Engineer: The target is a DUF3024 domain-containing protein from Acidiferrobacter: MNDLVAPPIHPNDVDRRRILRLLKNRRRYRYVTPTVLPGPEGYIVRSPCCSRTVDSAGGVIDVAWLRFRSGHNVWHLYRRDHITDAWVIQSAQPSLAEAVAELNDDPARVYWA

The starting minibinder is: MLSPELRERLEQYRQRGLRGMTKQQLEEILAQAGPEEREAVRRFLAEFFIALLMQPEDIEFTPEEEAALDELERIYYEYYYERRRRAQ

Predicted structure:
């Protein structure tokens, strides 16, 4: 057994499952089932769209990207700008649970459409 | 190098999973651990967190159990990332 333990590499299945579990505590849109996919250095959250303005067909949209920054051990949380179809950084959080808590609460109404 | 009391407490979690566990209990376990036991306890709890997440996902937890899971997550990240930082 070596004496050094390598940090988790993101994405991985443990943390993907943790995010799925944490999303159960979202404040709104509990009647749809979001998915969590592997993404660059982290995870992409997708959900059936609840806004006809964003997707008139009601399809699945990108909601958030949770990206771990290993140099600073922080989580960057991005929103999806559906007009420009780009990721826009919204915050940096010290833990995955805190990043998902912001996503769940969505006080500025910028993640879930 | 775990005391018999700590070993027994940790083994109960292996048997029953997260059921009935609280954030306060985790804090007590960490506080009970002496300097020589701390690394082993943190490793056990980090591995326990992994095992919990790899179980079928249809198990519902109470809000108290969810708070305990949040604390386990913090221990898991602290254990792996603290060691990586010190190795660099």
């Amino acid at each position: 057994m070596n004496d050094l333990v390598a940090p988790p590499i993101h994405p991985n299945d443990v943390d993907r499952r943790r995010i799925l579990r944490l999303l159960k505590n979202r404040r709104r849109y509990r009647y749809v089932t979001p998915t969590v996919l592997p993404g660059p250095e982290g995870y992409i959250v997708r959900s059936p769209c609840c806004s006809r303005t964003v997707d008139s067909a009601g399809g699945v949209i990108d909601v958030a990207w949770l990206r771990f920054r290993s140099g600073h051990n922080v989580w960057h949380l991005y929103r999806r700008d559906h007009i420009t179809d780009a990721w826009v950084i919204q915050s940096a959080q010290p833990s995955l649970a805190e990043a998902v808590a912001e996503l769940n609460d969505d006080p500025a109404r910028v993640y879930w459409a | 190098m775990l005391s018999p009391e700590l070993r027994e407490r940790l083994e109960q979690y292996r048997q029953r999973g997260l059921r009935g566990m609280t954030k306060q209990q985790l804090e007590e376990i960490l506080a009970q651990a002496g300097p020589e036991e701390r690394e082993a306890v943190r490793r056990f709890l980090a591995e326990f967190f992994i095992a919990l997440l790899m179980q079928p996902e249809d198990i519902e937890f109470t809000p108290e159990e969810e708070a305990a899971l949040d604390e386990l997550e913090r221990i898991y990240y602290e254990y792996y990332y603290e060691r990586r930082r010190r190795a660099q």

Analyst: All structures and binding outcomes here are computed, not measured.

Engineer: What happens with binder changes leucine 53 to methionine, isoleucine 59 to proline and arginine 84 to proline? Leu53 rests against target Val14, Arg17 and Arg18, Ile59's backbone bonds to target Arg21, and Arg84 touches target Pro7.

Analyst: The mutant ranks far higher and becomes the running best. Met53 now reaches Arg21, as do binder Leu52, Glu57 and Asp58, while the prolines make little contact. Gathering around Arg21 probably helps, though no change is isolated.

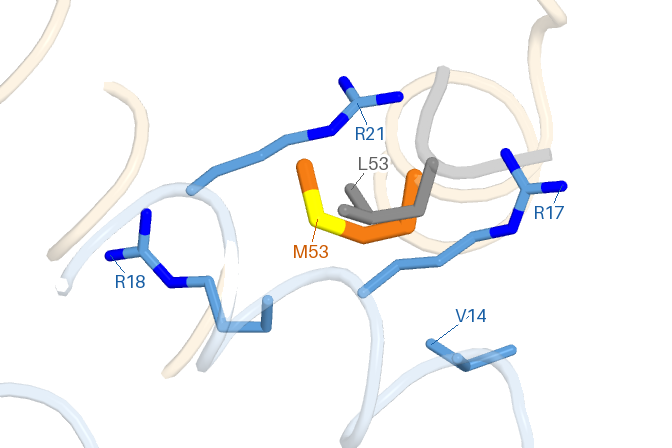
Leucine 53 to methionine beside Val14, Arg17, Arg18 and Arg21, with the old side chain gray, the new orange and target residues blue. The close-ups each come from a single predicted structure, whose polar contacts are dashed; only those that persist from model to model count as bonds in the text.

Engineer: And tyrosine 76 to glutamine? In the binder's fourth helix, Tyr76 hydrogen-bonds to target Asp15.

Analyst: That is predicted to weaken binding greatly, and no reliable complex emerges. Glutamine can also hydrogen-bond, so the ring's size and rigidity may matter.

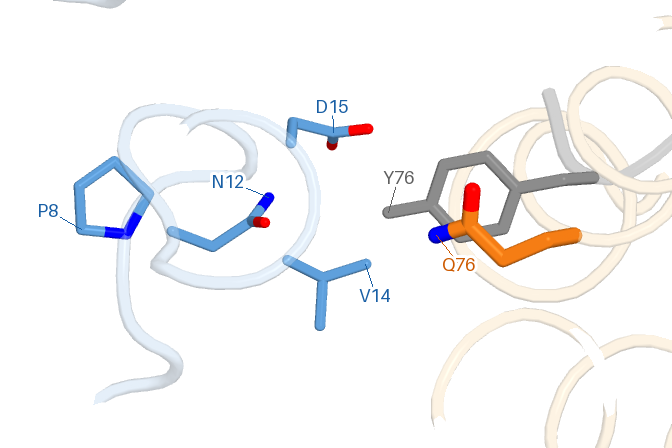
Tyrosine 76 to glutamine near target Pro8, Val14 and Asp15.

Engineer: What about phenylalanine 49 to tyrosine, leucine 69 to tyrosine and glutamate 73 to glutamine? All touch target Arg18, Glu73 through a salt bridge. Phe49 also meets target Val14, and Glu73 bonds to the target backbone at Leu96 and Ala97.

Analyst: It ranks far lower, with its placement uncertain. Lost charge or crowding around Arg18 could be responsible.

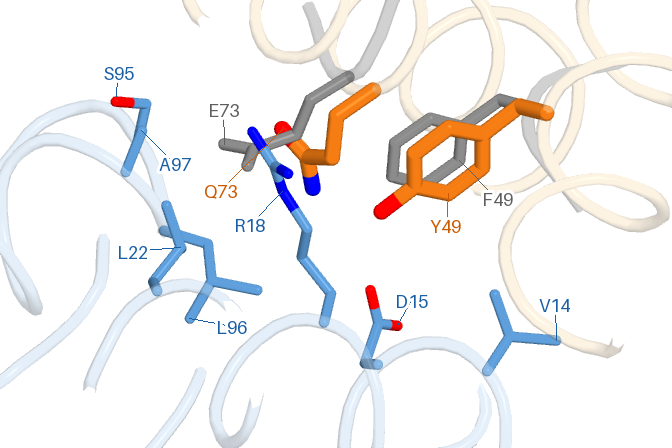
Glutamate 73 to glutamine and phenylalanine 49 to tyrosine around target Val14, Arg18, Leu96 and Ala97.

Engineer: Arginine 43, in the third helix, forms a salt bridge with target Asp3. How does arginine 43 to asparagine fare?

Analyst: It ranks higher and is the new running best. Asn43 has no lasting target contact, so the bridge seems dispensable, but the contacts don't explain the gain.

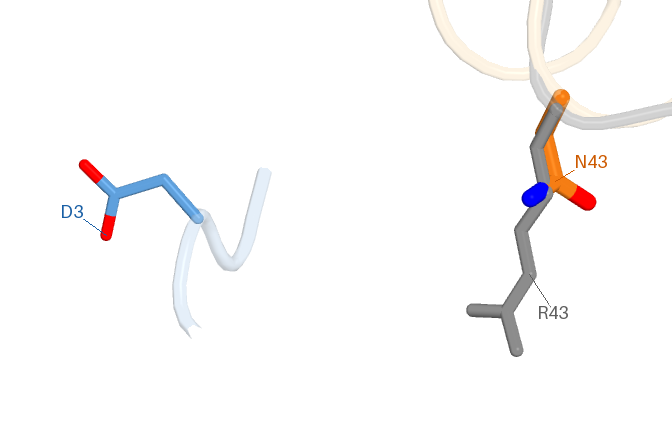
Arginine 43 to asparagine near target Asp3.

Engineer: What of glutamine 55 to glycine, in the loop after that helix? Its backbone bonds to target Arg17 and Arg21.

Analyst: Predicted binding weakens sharply. Gly55 only grazes Arg17. Glycine keeps the same backbone groups, but its flexibility probably leaves them poorly positioned.

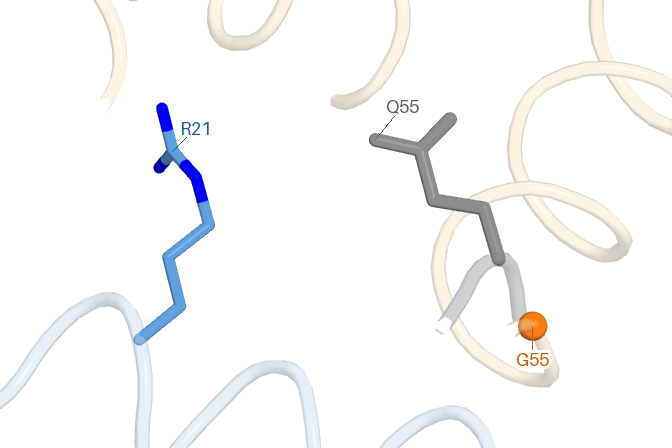
Glutamine 55 to glycine near target Arg21.

Engineer: And tyrosine 76 to glutamine with Asn43 in place? Tyr76 now touches target Pro8 as well as Asp15.

Analyst: Again it ranks far lower, without a dependable binding position. The apparent need for tyrosine holds in both backgrounds.

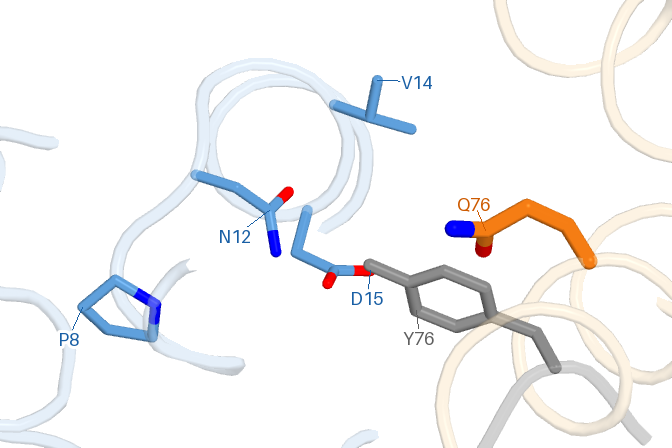
Tyrosine 76 to glutamine beside target Pro8, Asn12, Val14 and Asp15.

Engineer: Methionine 54 lies against target Asp13, Val14 and Arg17, its backbone bonding to Arg17. What does methionine 54 to tyrosine do?

Analyst: It is predicted to weaken binding. Tyr54 gains a hydrogen bond to Asp13, but backbone bonds to Arg17 and Arg21 disappear. The rigid ring may displace the adjoining binder loop.

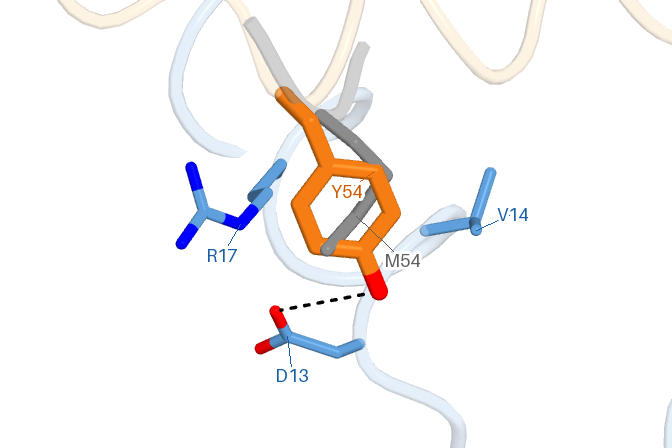
Methionine 54 to tyrosine beside target Asp13, Val14 and Arg17.

Engineer: How about glutamate 82 to glycine, in the binder's tail? Glu82 just brushes target Asn73.

Analyst: The rank is about level, so the running best stays. Binder Pro84 and Arg85 gain contacts with target Pro94 and His72, while Tyr76 loses its bond to Asp15. These effects may cancel.

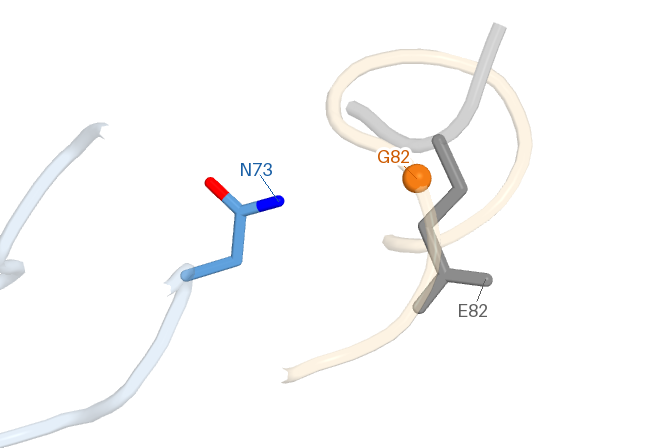
Glutamate 82 to glycine near target Asn73.

Engineer: Consider isoleucine 50 to methionine, methionine 53 to tryptophan and tyrosine 76 to histidine. Ile50 touches target Val14, Met53 spans target Val14, Arg18 and Arg21, and Tyr76 meets Pro8 and Asp15.

Analyst: This mutant ranks far lower and yields no trustworthy arrangement. Tryptophan may be too bulky, though replacing Tyr76 could suffice.

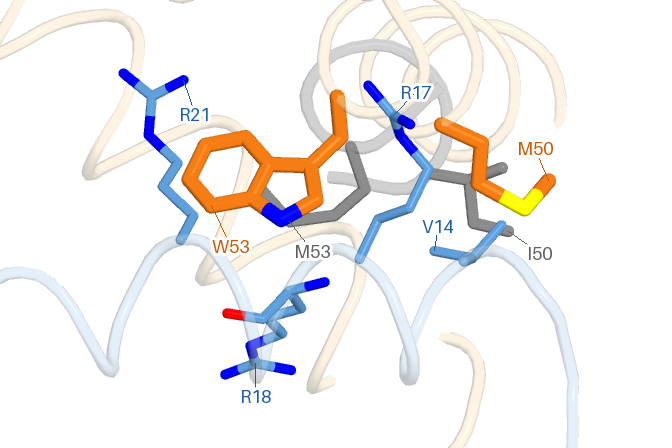
Methionine 53 to tryptophan and isoleucine 50 to methionine around target Val14, Arg17, Arg18 and Arg21.

Engineer: What about methionine 53 to leucine with proline 84 to alanine? Met53's backbone bonds to target Arg17 and Arg21, and Pro84 has no stable contact.

Analyst: The pair is predicted to weaken binding greatly. The binder shifts, Ala84 touches target Pro7, and residues 52, 53 and 55 lose their bonds to Arg21. Methionine's longer, unbranched chain may fit better, but the lost proline could contribute.

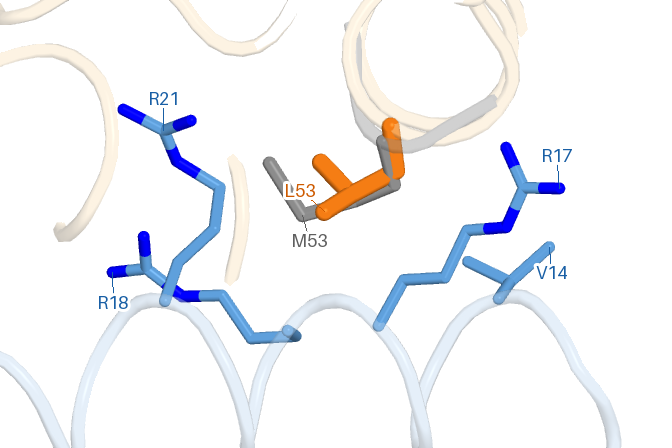
Methionine 53 to leucine beside target Val14, Arg17, Arg18 and Arg21.

Engineer: And leucine 69 to isoleucine, tyrosine 77 to arginine and tyrosine 81 to leucine? Leu69 grazes target Arg18. Both tyrosines meet target His10 and Phe68, with Tyr77 also reaching Asp15 and Trp75, and Tyr81 reaching Pro7, Pro8 and Asn73.

Analyst: They rank far lower. Arg77 forms a salt bridge with Asp15 and touches Leu96, but Leu81 only skims Asn73, and backbone bonds to Arg21 vanish. The new charge pair probably cannot replace the aromatic packing.

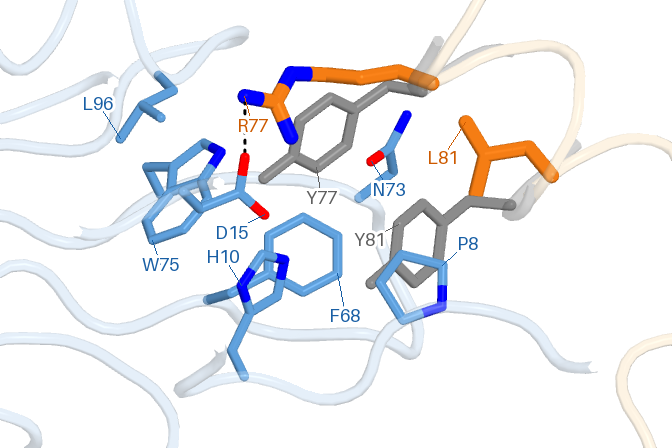
Tyrosine 77 to arginine and tyrosine 81 to leucine around target His10, Asp15, Phe68 and Trp75.

Engineer: What follows from glutamate 39 to valine and leucine 52 to glutamate? Glu39 has no regular target contact, and Leu52's backbone bonds to target Arg21.

Analyst: Predicted binding drops steeply. Val39 stays clear of the target, and Glu52 hardly reaches Arg21 despite its opposite charge. Leucine may support the binder's own helix packing, although the changes are not separated.

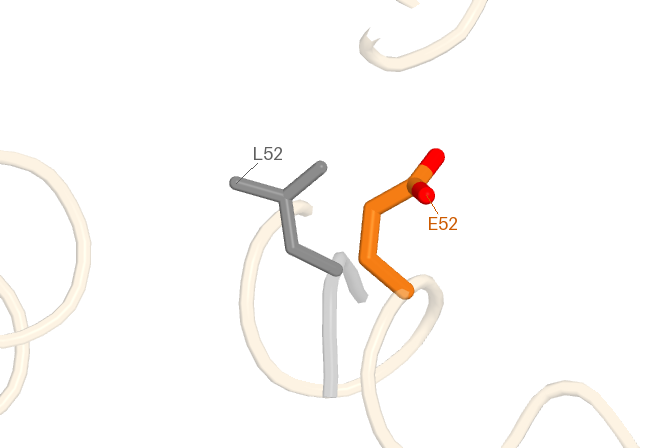
Leucine 52 to glutamate, with no target residue close enough to draw.

Engineer: Take glutamate 66 to serine and tyrosine 81 to glutamate. Glu66 hydrogen-bonds to target Asn25, and Tyr81 nestles among target Pro7, Pro8, His10 and Phe68.

Analyst: That ranks far lower, with no credible docking. A charge probably suits this ring-lined patch poorly, though Ser66 may share responsibility.

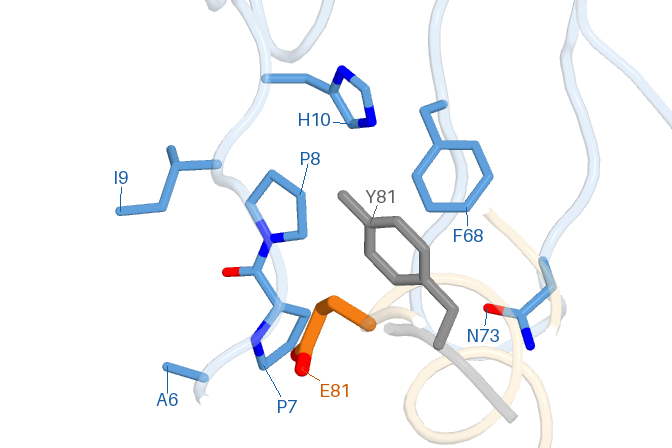
Tyrosine 81 to glutamate, laid onto the earlier design's pose, near target Pro7, Pro8, His10 and Phe68.

Engineer: How about tyrosine 77 to histidine with glutamate 82 to glycine? Tyr77 contacts target His10, Asp15, Phe68 and Trp75, while Glu82 brushes Asn73.

Analyst: This is predicted to strengthen binding and becomes the running best. His77 keeps the Asp15 bond and touches Leu96, while binder Tyr76 gains Val14 and Tyr81 settles against His10. Gly82 alone was neutral, so the smaller ring probably helps, perhaps together with glycine.

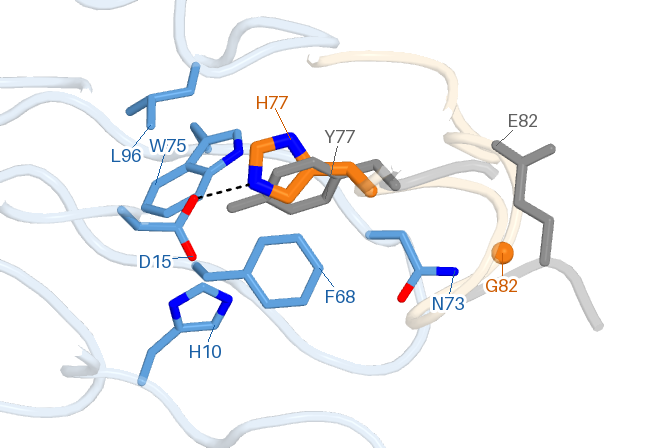
Tyrosine 77 to histidine and glutamate 82 to glycine around target His10, Asp15, Asn73 and Leu96.

Engineer: And glutamate 73 to aspartate with arginine 85 to methionine? Glu73 links target Arg18 to the Leu96 and Ala97 backbone, and Arg85 bonds to target Gly71 and His72.

Analyst: The mutant ranks lower, and the binder shifts. Asp73 keeps only the salt bridge, apparently too short to span both sites. Met85 loses its hold, so either change could matter.

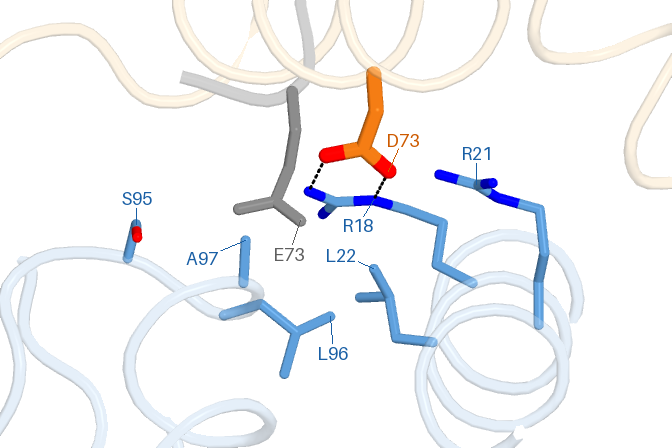
Glutamate 73 to aspartate near target Arg18, Leu96 and Ala97.

Engineer: What about glutamate 39 to aspartate, tyrosine 76 to arginine and tyrosine 81 to histidine? Glu39 makes no contact, Tyr76 meets target Val14 and Asp15, and Tyr81 meets target Pro8, His10, Phe68 and Asn73.

Analyst: Together they are predicted to weaken binding greatly. Arg76 pairs with Asp15, but His81 touches only Pro7, and backbone bonds to Arg17 and Arg21 disappear. Losing the tyrosines may unseat the wider interface.

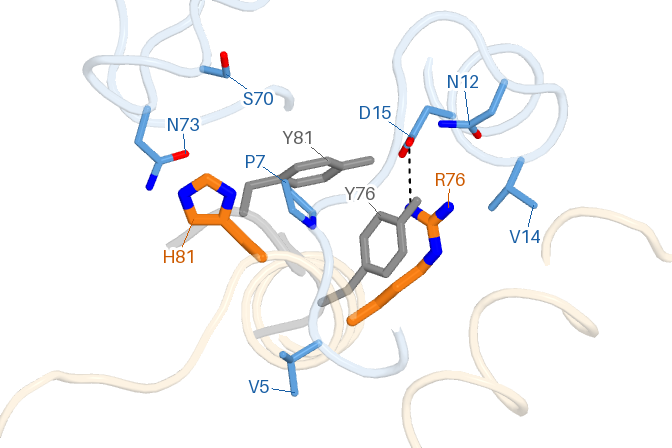
Tyrosine 81 to histidine and tyrosine 76 to arginine around target Pro7, Val14 and Asp15.

Engineer: What if asparagine 43 to arginine, glycine 82 to glutamate and proline 84 to arginine restore those starting residues? Asn43 is free of the target, Gly82 skims target Asn73, and Pro84 touches target Pro94.

Analyst: It ranks far lower. Arg43 and Glu82 find no steady partner, Arg84 meets target Ile9, and binder backbone bonds to Asn73 vanish. Glycine and proline may shape the tail, though Arg43 could also hurt.

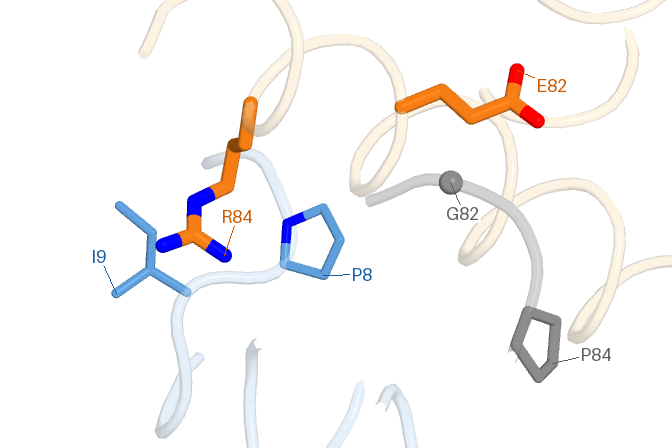
Proline 84 to arginine and glycine 82 to glutamate near target Pro8 and Ile9, with the old binder laid onto the new pose.

Engineer: Which design is best overall?

Analyst: The one carrying Asn43, Met53, Pro59, His77, Gly82 and Pro84. It ranks far above the start, with a confidently predicted interface: MLSPELRERLEQYRQRGLRGMTKQQLEEILAQAGPEEREAVRNFLAEFFIALMMQPEDPEFTPEEEAALDELERIYHEYYYGRPRRAQ

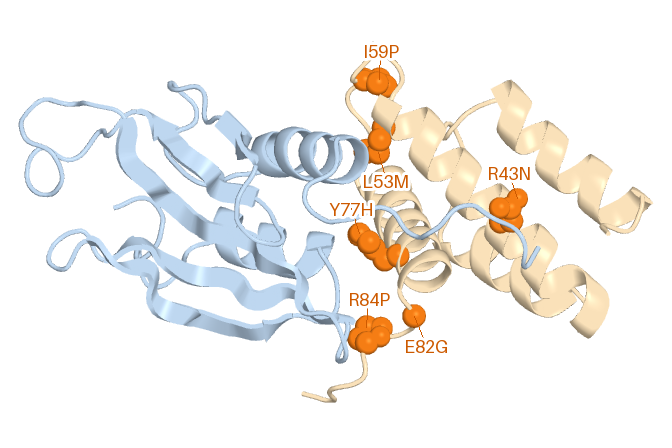
The final complex, target pale blue and binder pale orange, with side chains that differ from the start as orange spheres.

Engineer: So what does this target want from a binder?

Analyst: The predictions favor hydrophobic side chains at binder positions 49, 50, 53 and 54 around target Val14, particularly flexible methionines at the latter two. Leu52 through Glu57 should present backbone oxygens to target Arg17 and Arg21, with Asp58 adding a salt bridge. Binder Asp70 and Glu73 answer target Arg18, glutamate also reaching the Leu96 and Ala97 backbone.

They also favor binder Tyr76 and His77 at target Asp15, Tyr81 against target Pro8, His10 and Phe68, and a tail with Gly82, Pro84 and Arg85 beside target His72, Asn73 and Pro94. They disfavor glycine at 55, bulky rings at 53 or 54, and replacing Tyr76 or Tyr81, even for a new salt bridge, though several of these preferences rest on combined changes.